Substitutions in a nanobody against a Parapedobacter RNA polymerase alpha domain

The target is a protein from an unclassified Parapedobacter that contains an RNA polymerase alpha subunit C-terminal domain; the sequence shown may be just one domain of it.

Target: MAESLSLTDVLHLPIAHMPGWSNTFRARCRACRFTTLQDIVSLGAAEVSRIKYLGPDCFRELVDFLHERELLLLLPH

Starting nanobody (VHH, 121 residues, numbered sequentially): QVQLVESGGGLVQAGGSLRLSCAASGYTSGIAAIGWFRQAPGKEREGVAAMFLRIGLTLYADSVKGRFTISRDKGKNTVYLQMDSLKPEDTATYYCAAALSGSYSVEDFQWGQGTQVTVSS

Co-folded model of the target and the binder:
Amino acid sequence: MAESLSLTDVLHLPIAHMPGWSNTFRARCRACRFTTLQDIVSLGAAEVSRIKYLGPDCFRELVDFLHERELLLLLPH
Amino acid sequence: QVQLVESGGGLVQAGGSLRLSCAASGYTSGIAAIGWFRQAPGKEREGVAAMFLRIGLTLYADSVKGRFTISRDKGKNTVYLQMDSLKPEDTATYYCAAALSGSYSVEDFQWGQGTQVTVSS
Repeated sequence: MAESLSLTDVLHLPIAHMPGWSNTFRARCRACRFTTLQDIVSLGAAEVSRIKYLGPDCFRELVDFLHERELLLLLPH
Repeated sequence: QVQLVESGGGLVQAGGSLRLSCAASGYTSGIAAIGWFRQAPGKEREGVAAMFLRIGLTLYADSVKGRFTISRDKGKNTVYLQMDSLKPEDTATYYCAAALSGSYSVEDFQWGQGTQVTVSS
């Protein structure tokens, strides 16, 4: 409960204002109308990795970004 | 309302260091994250570093990772940006911004007035 409330801010801060994403990743999120990490994780890893969404390169960036910060729990299978 | 005041900017030689401060006052209990943004003439404003205050998570732009460190005073509403190994490319106006819990749109961010950092070669 308390931990999920602590992660709410991370899930809802606009990607456009989070340092650390590549310009390619940001552009892909705009094209897919992904404003927040919540928009991305709600689809799940399998769906969001498809070429119609992030595609392999941007999905790898997403996974690396989250893994580096111990946030992979936000992205369920 | 939250008020943000930046300080610590100035002129420094390449390779030097500066420490920027962002002092927050007012409704500070509602702040979810404080970040630093920068804007050079003719360029878009870009996020440099951010801290999610409730969990201590820090984020950095790749261009500053390993050189800049965001931190905060224990028990205070002041966030710092330690800027080491400065390059001429770091020259910009640096802005502190606060995102409030439950109100994450760009229009609802609270912004400071900015502080100039100039790095000479």

The site included a helical stretch with target Ser6, Asp9, Val10 and His12, the following loop from Leu13 to Gly20, and a helical patch around Phe65 and Arg69. Every structure and outcome here came from computation, and none was measured in a laboratory. Each trial made one substitution in the running best, initially the starting nanobody.

1. F52Y scored far below the running best. In CDR2, the binder's Phe52 had packed against target Asp9, Val10 and Leu13. Tyrosine gave no reliable binding pose, so its contacts were unknown. Its added hydroxyl may have lacked room or a hydrogen-bond partner beside those two hydrophobic side chains.

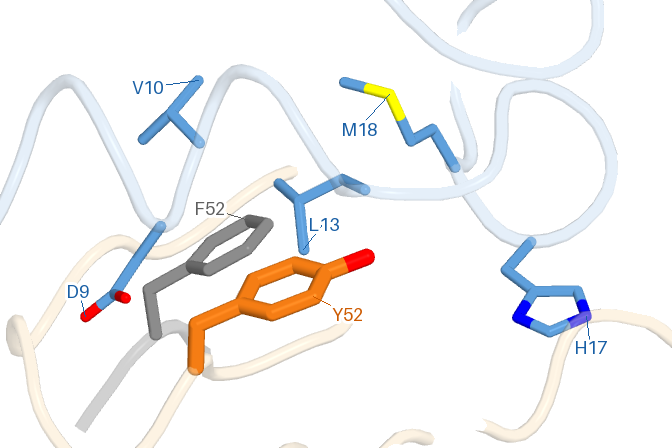
F52Y near target Asp9, Val10 and Leu13, with the old side chain gray, the new one orange and target residues blue. Throughout, dashed lines are the polar contacts of just the one model drawn; the discussion ignores those that don't recur across predictions.

2. S101G also landed far below the running best. The binder's Ser101, in CDR3, had only grazed target Asp9, yet the glycine variant could not be placed with confidence. So faint a contact hardly explained the drop. Glycine frees the backbone, and a floppier loop was one possible cause.

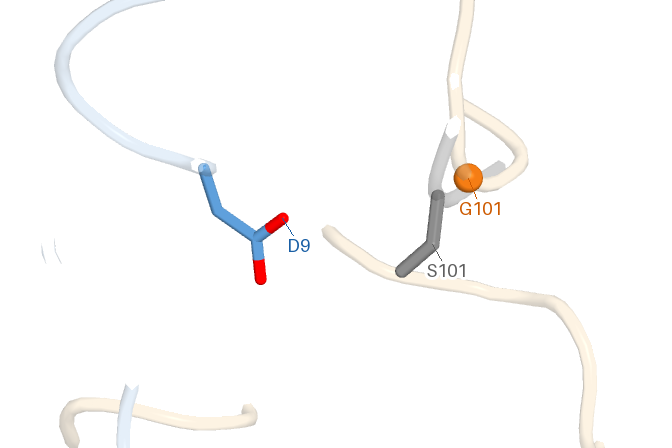
S101G beside target Asp9.

3. With L57W, the design scored far below the running best. Leu57 of the binder's CDR2 had rested against target Arg69. Tryptophan can stack on arginine, but no dependable pose emerged, suggesting that its double ring was too bulky here.

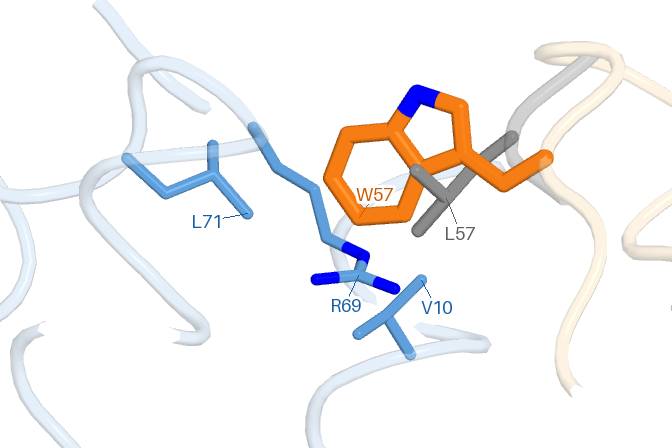
L57W with target Val10, Arg69 and Leu71.

4. L59Y fell far below the running best. The binder's Leu59, also in CDR2, had nestled among target Met18, Pro19, Phe65 and Arg69, a largely hydrophobic setting. The variant's placement was uncertain; a long, rigid ring with a polar tip probably fitted poorly where leucine had sat.

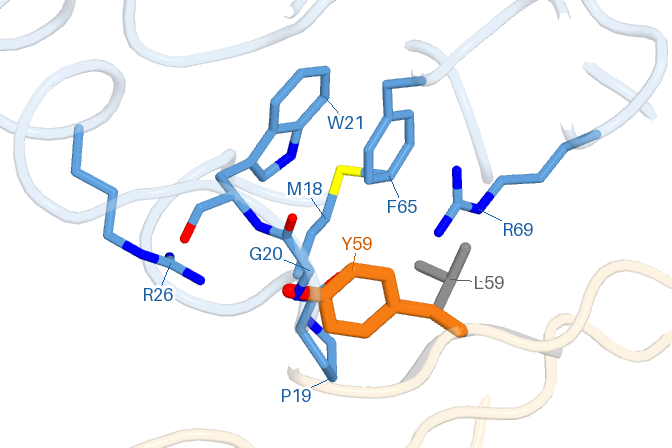
L59Y laid onto the earlier design's pose, near target Met18, Pro19, Phe65 and Arg69.

5. Y104F scored far below the running best. Tyr104 in the binder's CDR3 had hydrogen-bonded to target Asp9 and packed against Asp9, His12 and Leu13. Phenylalanine kept the ring without the hydroxyl, and no convincing pose remained. The hydroxyl's polar contact therefore seemed important to this version of the interface.

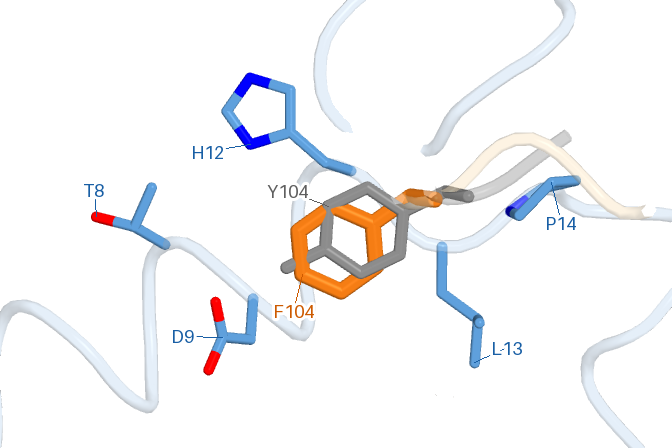
Y104F with target Asp9, His12 and Leu13.

6. L59I came in far below the running best. The binder's Ile59 still touched target Met18, Pro19 and Arg69, but lost leucine's contact with Phe65. The two side chains are equal in size, so shape was the likely problem: isoleucine branches closer to the backbone and fills space differently.

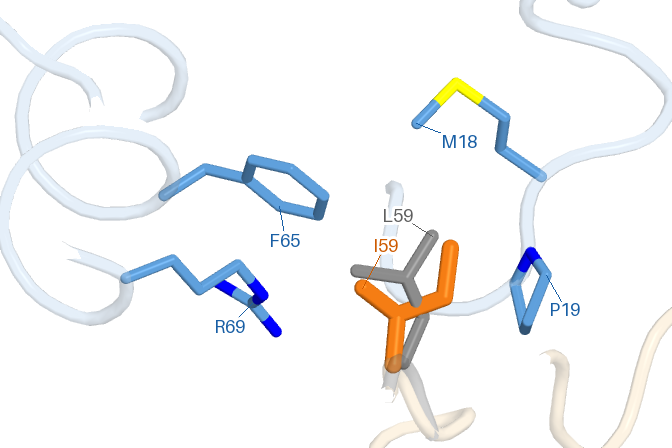
L59I among target Met18, Pro19, Phe65 and Arg69.

7. L59V likewise scored far below the running best, and yielded no trustworthy pose. Valine branches early, like isoleucine, and is shorter. It presumably could not bridge from target Met18 and Pro19 to Phe65 as the binder's Leu59 had.

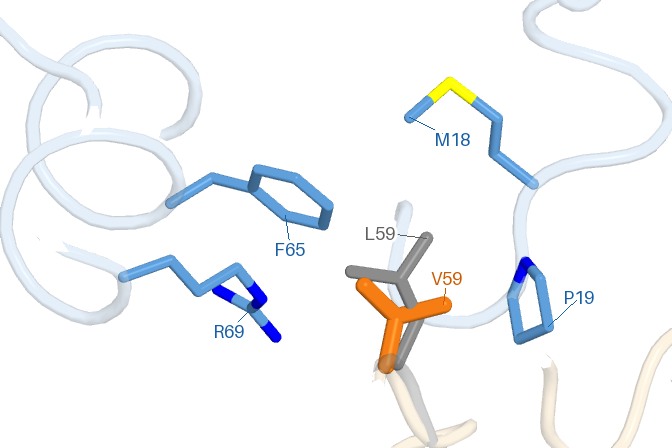
L59V laid onto the earlier design's pose, with target Met18, Pro19, Phe65 and Arg69.

8. F52E put the design far below the running best, with its binding position unresolved. Glutamate removed the binder's ring from target Val10 and Leu13 and would have brought a negative charge near Asp9. As with tyrosine, polarity seemed unwelcome here.

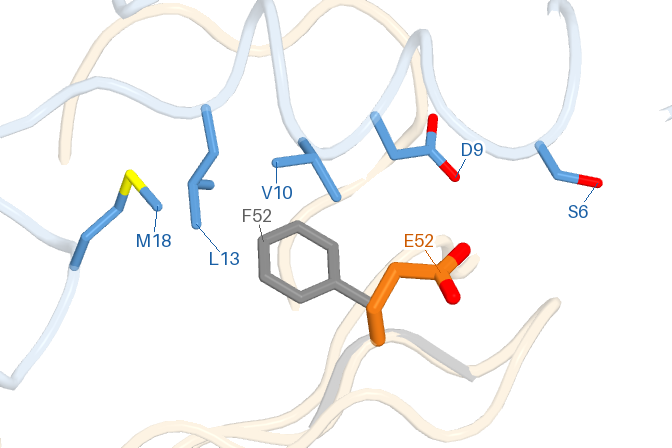
F52E laid onto the earlier design's pose, near target Asp9, Val10 and Leu13.

9. L57F scored far below the running best. Phenylalanine is smaller than tryptophan, but it too gave no credible pose in place of the leucine that had lain against target Arg69. The two results suggested that aromatic rings did not fit this spot.

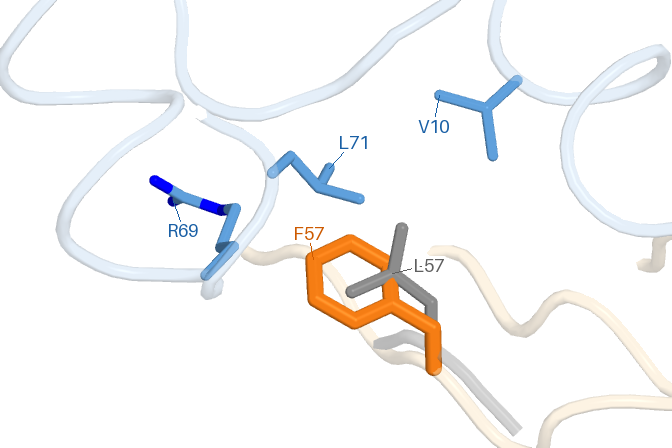
L57F with target Val10, Arg69 and Leu71.

10. A99W scored above the running best and replaced it. The binder's Ala99, in CDR3, had scarcely reached target Leu13, whereas Trp99 packed against Asp9, His12 and Leu13. The broad ring apparently filled space that a methyl group had left empty. Meanwhile the binder's Tyr104 lost both its hydrogen bond and its packing with Asp9, so that bond was dispensable once tryptophan was present.

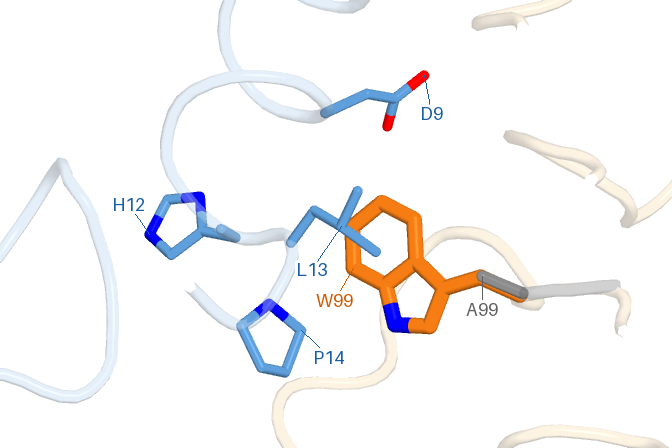
A99W with target Asp9, His12, Leu13 and Pro14.

11. L57I scored about level with the running best and was not kept. The binder's residue 57 exchanged its contact with target Arg69 for one with Leu71, and the binder's Ile55 gained a contact with target Leu7. An aliphatic side chain of the same size was tolerated, with gains and losses that seemed to cancel.

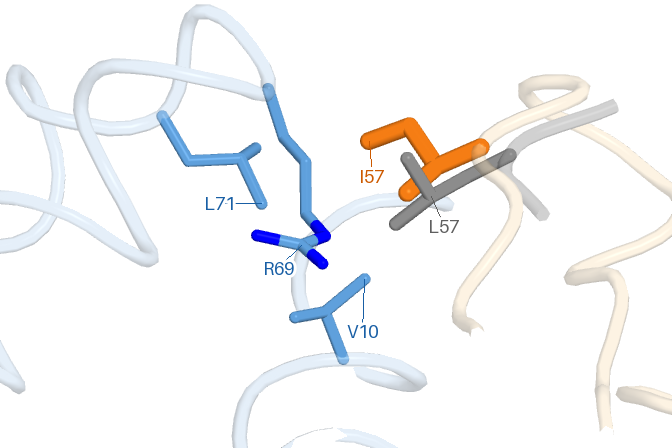
L57I near target Val10, Arg69 and Leu71.

12. F52Y, now made alongside Trp99, scored far below the running best. Again no reliable pose replaced the packing of the binder's Phe52 on target Asp9, Val10 and Leu13. The tryptophan nearby had not made the hydroxyl acceptable.

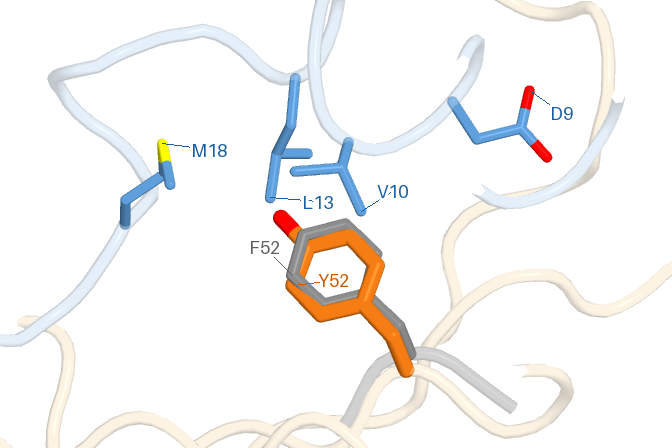
F52Y with target Asp9, Val10, Leu13 and Met18.

13. F109I came out roughly even with the running best, which stayed unchanged. Phe109 in the binder's CDR3 had covered target Leu13, Pro14 and His17; isoleucine touched only His17. The binder's Trp99 gained His17 while losing Asp9 and His12. The contacts did not explain why these losses cost so little, but a ring at 109 appeared optional.

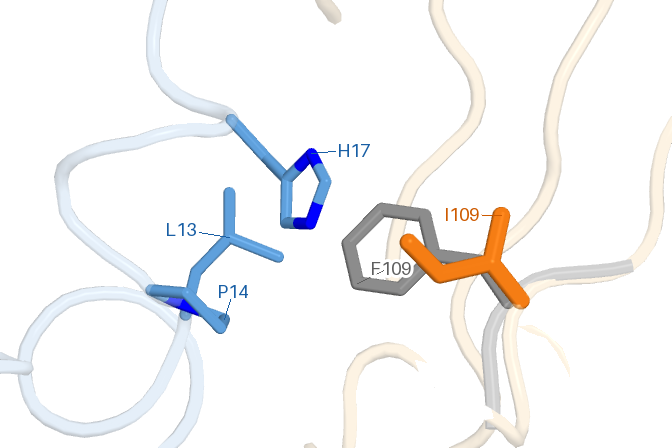
F109I with target Leu13, Pro14 and His17.

14. S101P scored above the running best and was carried forward with A99W. The binder's Pro101 only brushed target Asp9, just as serine had, so contacts did not account for the gain. Proline restricts the backbone and may have held CDR3 in a shape suited to the site, which would also fit glycine's poor result.

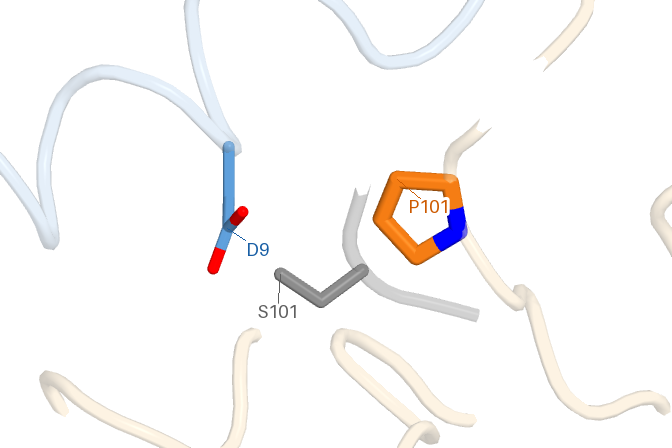
S101P beside target Asp9.

15. L59N dropped far below the running best. The binder's Asn59 kept target Pro19 and hydrogen-bonded to Arg69, but gave up the packing on Met18, Phe65 and Arg69. The binder's Phe52 picked up Met18. The new hydrogen bond was apparently a poor trade for leucine's hydrophobic fit.

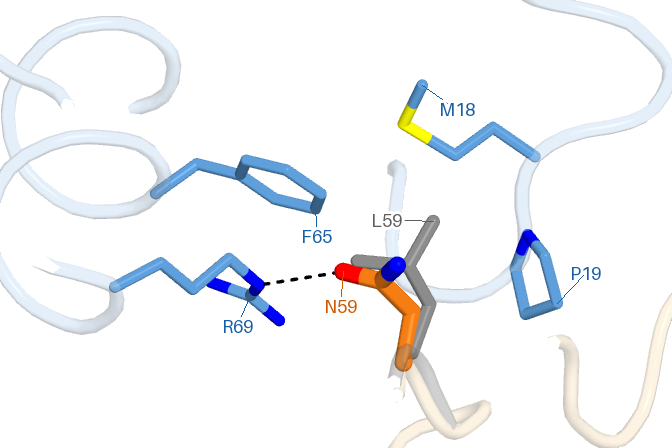
L59N among target Met18, Pro19, Phe65 and Arg69.

16. L57I, this time with Pro101 present, scored above the running best and was adopted. The binder's Ile57 touched both target Arg69 and Leu71, where leucine had touched only Arg69. Elsewhere, binder Phe37 gained target Met18, binder Arg54 gained target Ser6, and binder Gly47 formed a backbone-to-backbone hydrogen bond with target His17. In exchange, binder Leu59 lost Met18 and Arg69, and binder Lys65 lost its salt bridge to target Glu68. The gain may have reflected this wider resettling, and the contrast with trial 11 suggested that it depended on the proline.

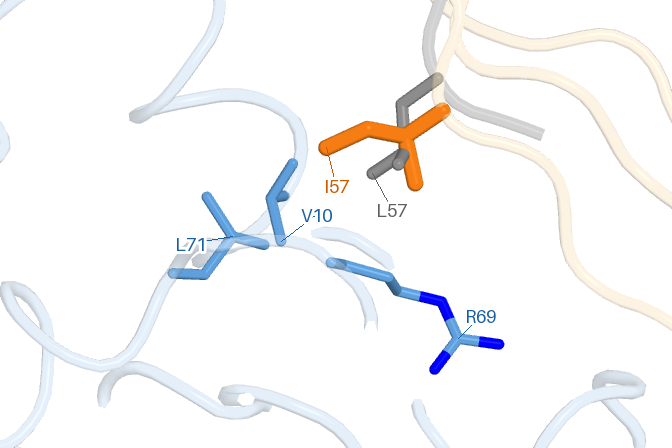
L57I with target Val10, Arg69 and Leu71.

17. F52Y, added to the design carrying Ile57, Trp99 and Pro101, scored far below the running best. Tyrosine once more left the pose uncertain, where phenylalanine had packed on target Asp9, Val10 and Leu13. The same result in three backgrounds pointed to a local intolerance of the hydroxyl.

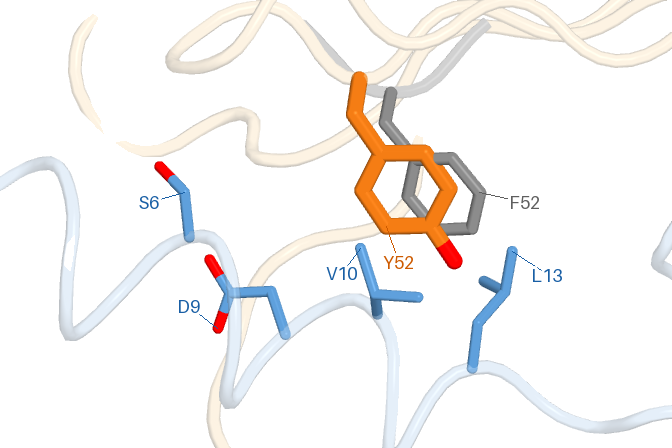
F52Y near target Ser6, Asp9, Val10 and Leu13.

The best design overall was L57I+A99W+S101P, which scored far above the starting nanobody and had a confidently predicted interface.

Final sequence: QVQLVESGGGLVQAGGSLRLSCAASGYTSGIAAIGWFRQAPGKEREGVAAMFLRIGITLYADSVKGRFTISRDKGKNTVYLQMDSLKPEDTATYYCAAWLPGSYSVEDFQWGQGTQVTVSS

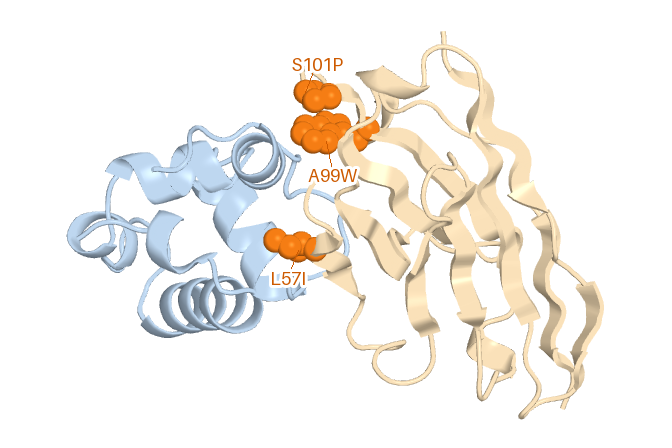
The whole final complex, with the target pale blue, the binder pale orange and the side chains that differ from the start as orange spheres.

For this target, the predictions favored closely fitted hydrophobic side chains at the center of the interface. The binder needed phenylalanine at 52, against target Asp9, Val10 and Leu13, and leucine at 59, against Pro19 and Phe65. Tryptophan at 99 covered target Asp9, His12, Leu13 and Pro14. Proline was preferred at 101, probably for loop shape, and with it isoleucine at 57, against target Arg69 and Leu71.

Polar contacts surrounded that core in the final model. Binder Arg54 formed a salt bridge with target Asp9, and binder Gly47, Thr58 and Tyr60 made backbone hydrogen bonds to target His17, Arg69 and Gly20, respectively, though none of these binder positions was varied. Binder Tyr104 ended up against target Thr35 and Thr36, and position 109 tolerated isoleucine when tried.

The predictions argued against tyrosine or glutamate at 52, aromatic rings at 57, and aromatic, polar or beta-branched replacements at 59. They also disfavored glycine at 101 and, at least in the starting design, removing the hydroxyl at 104.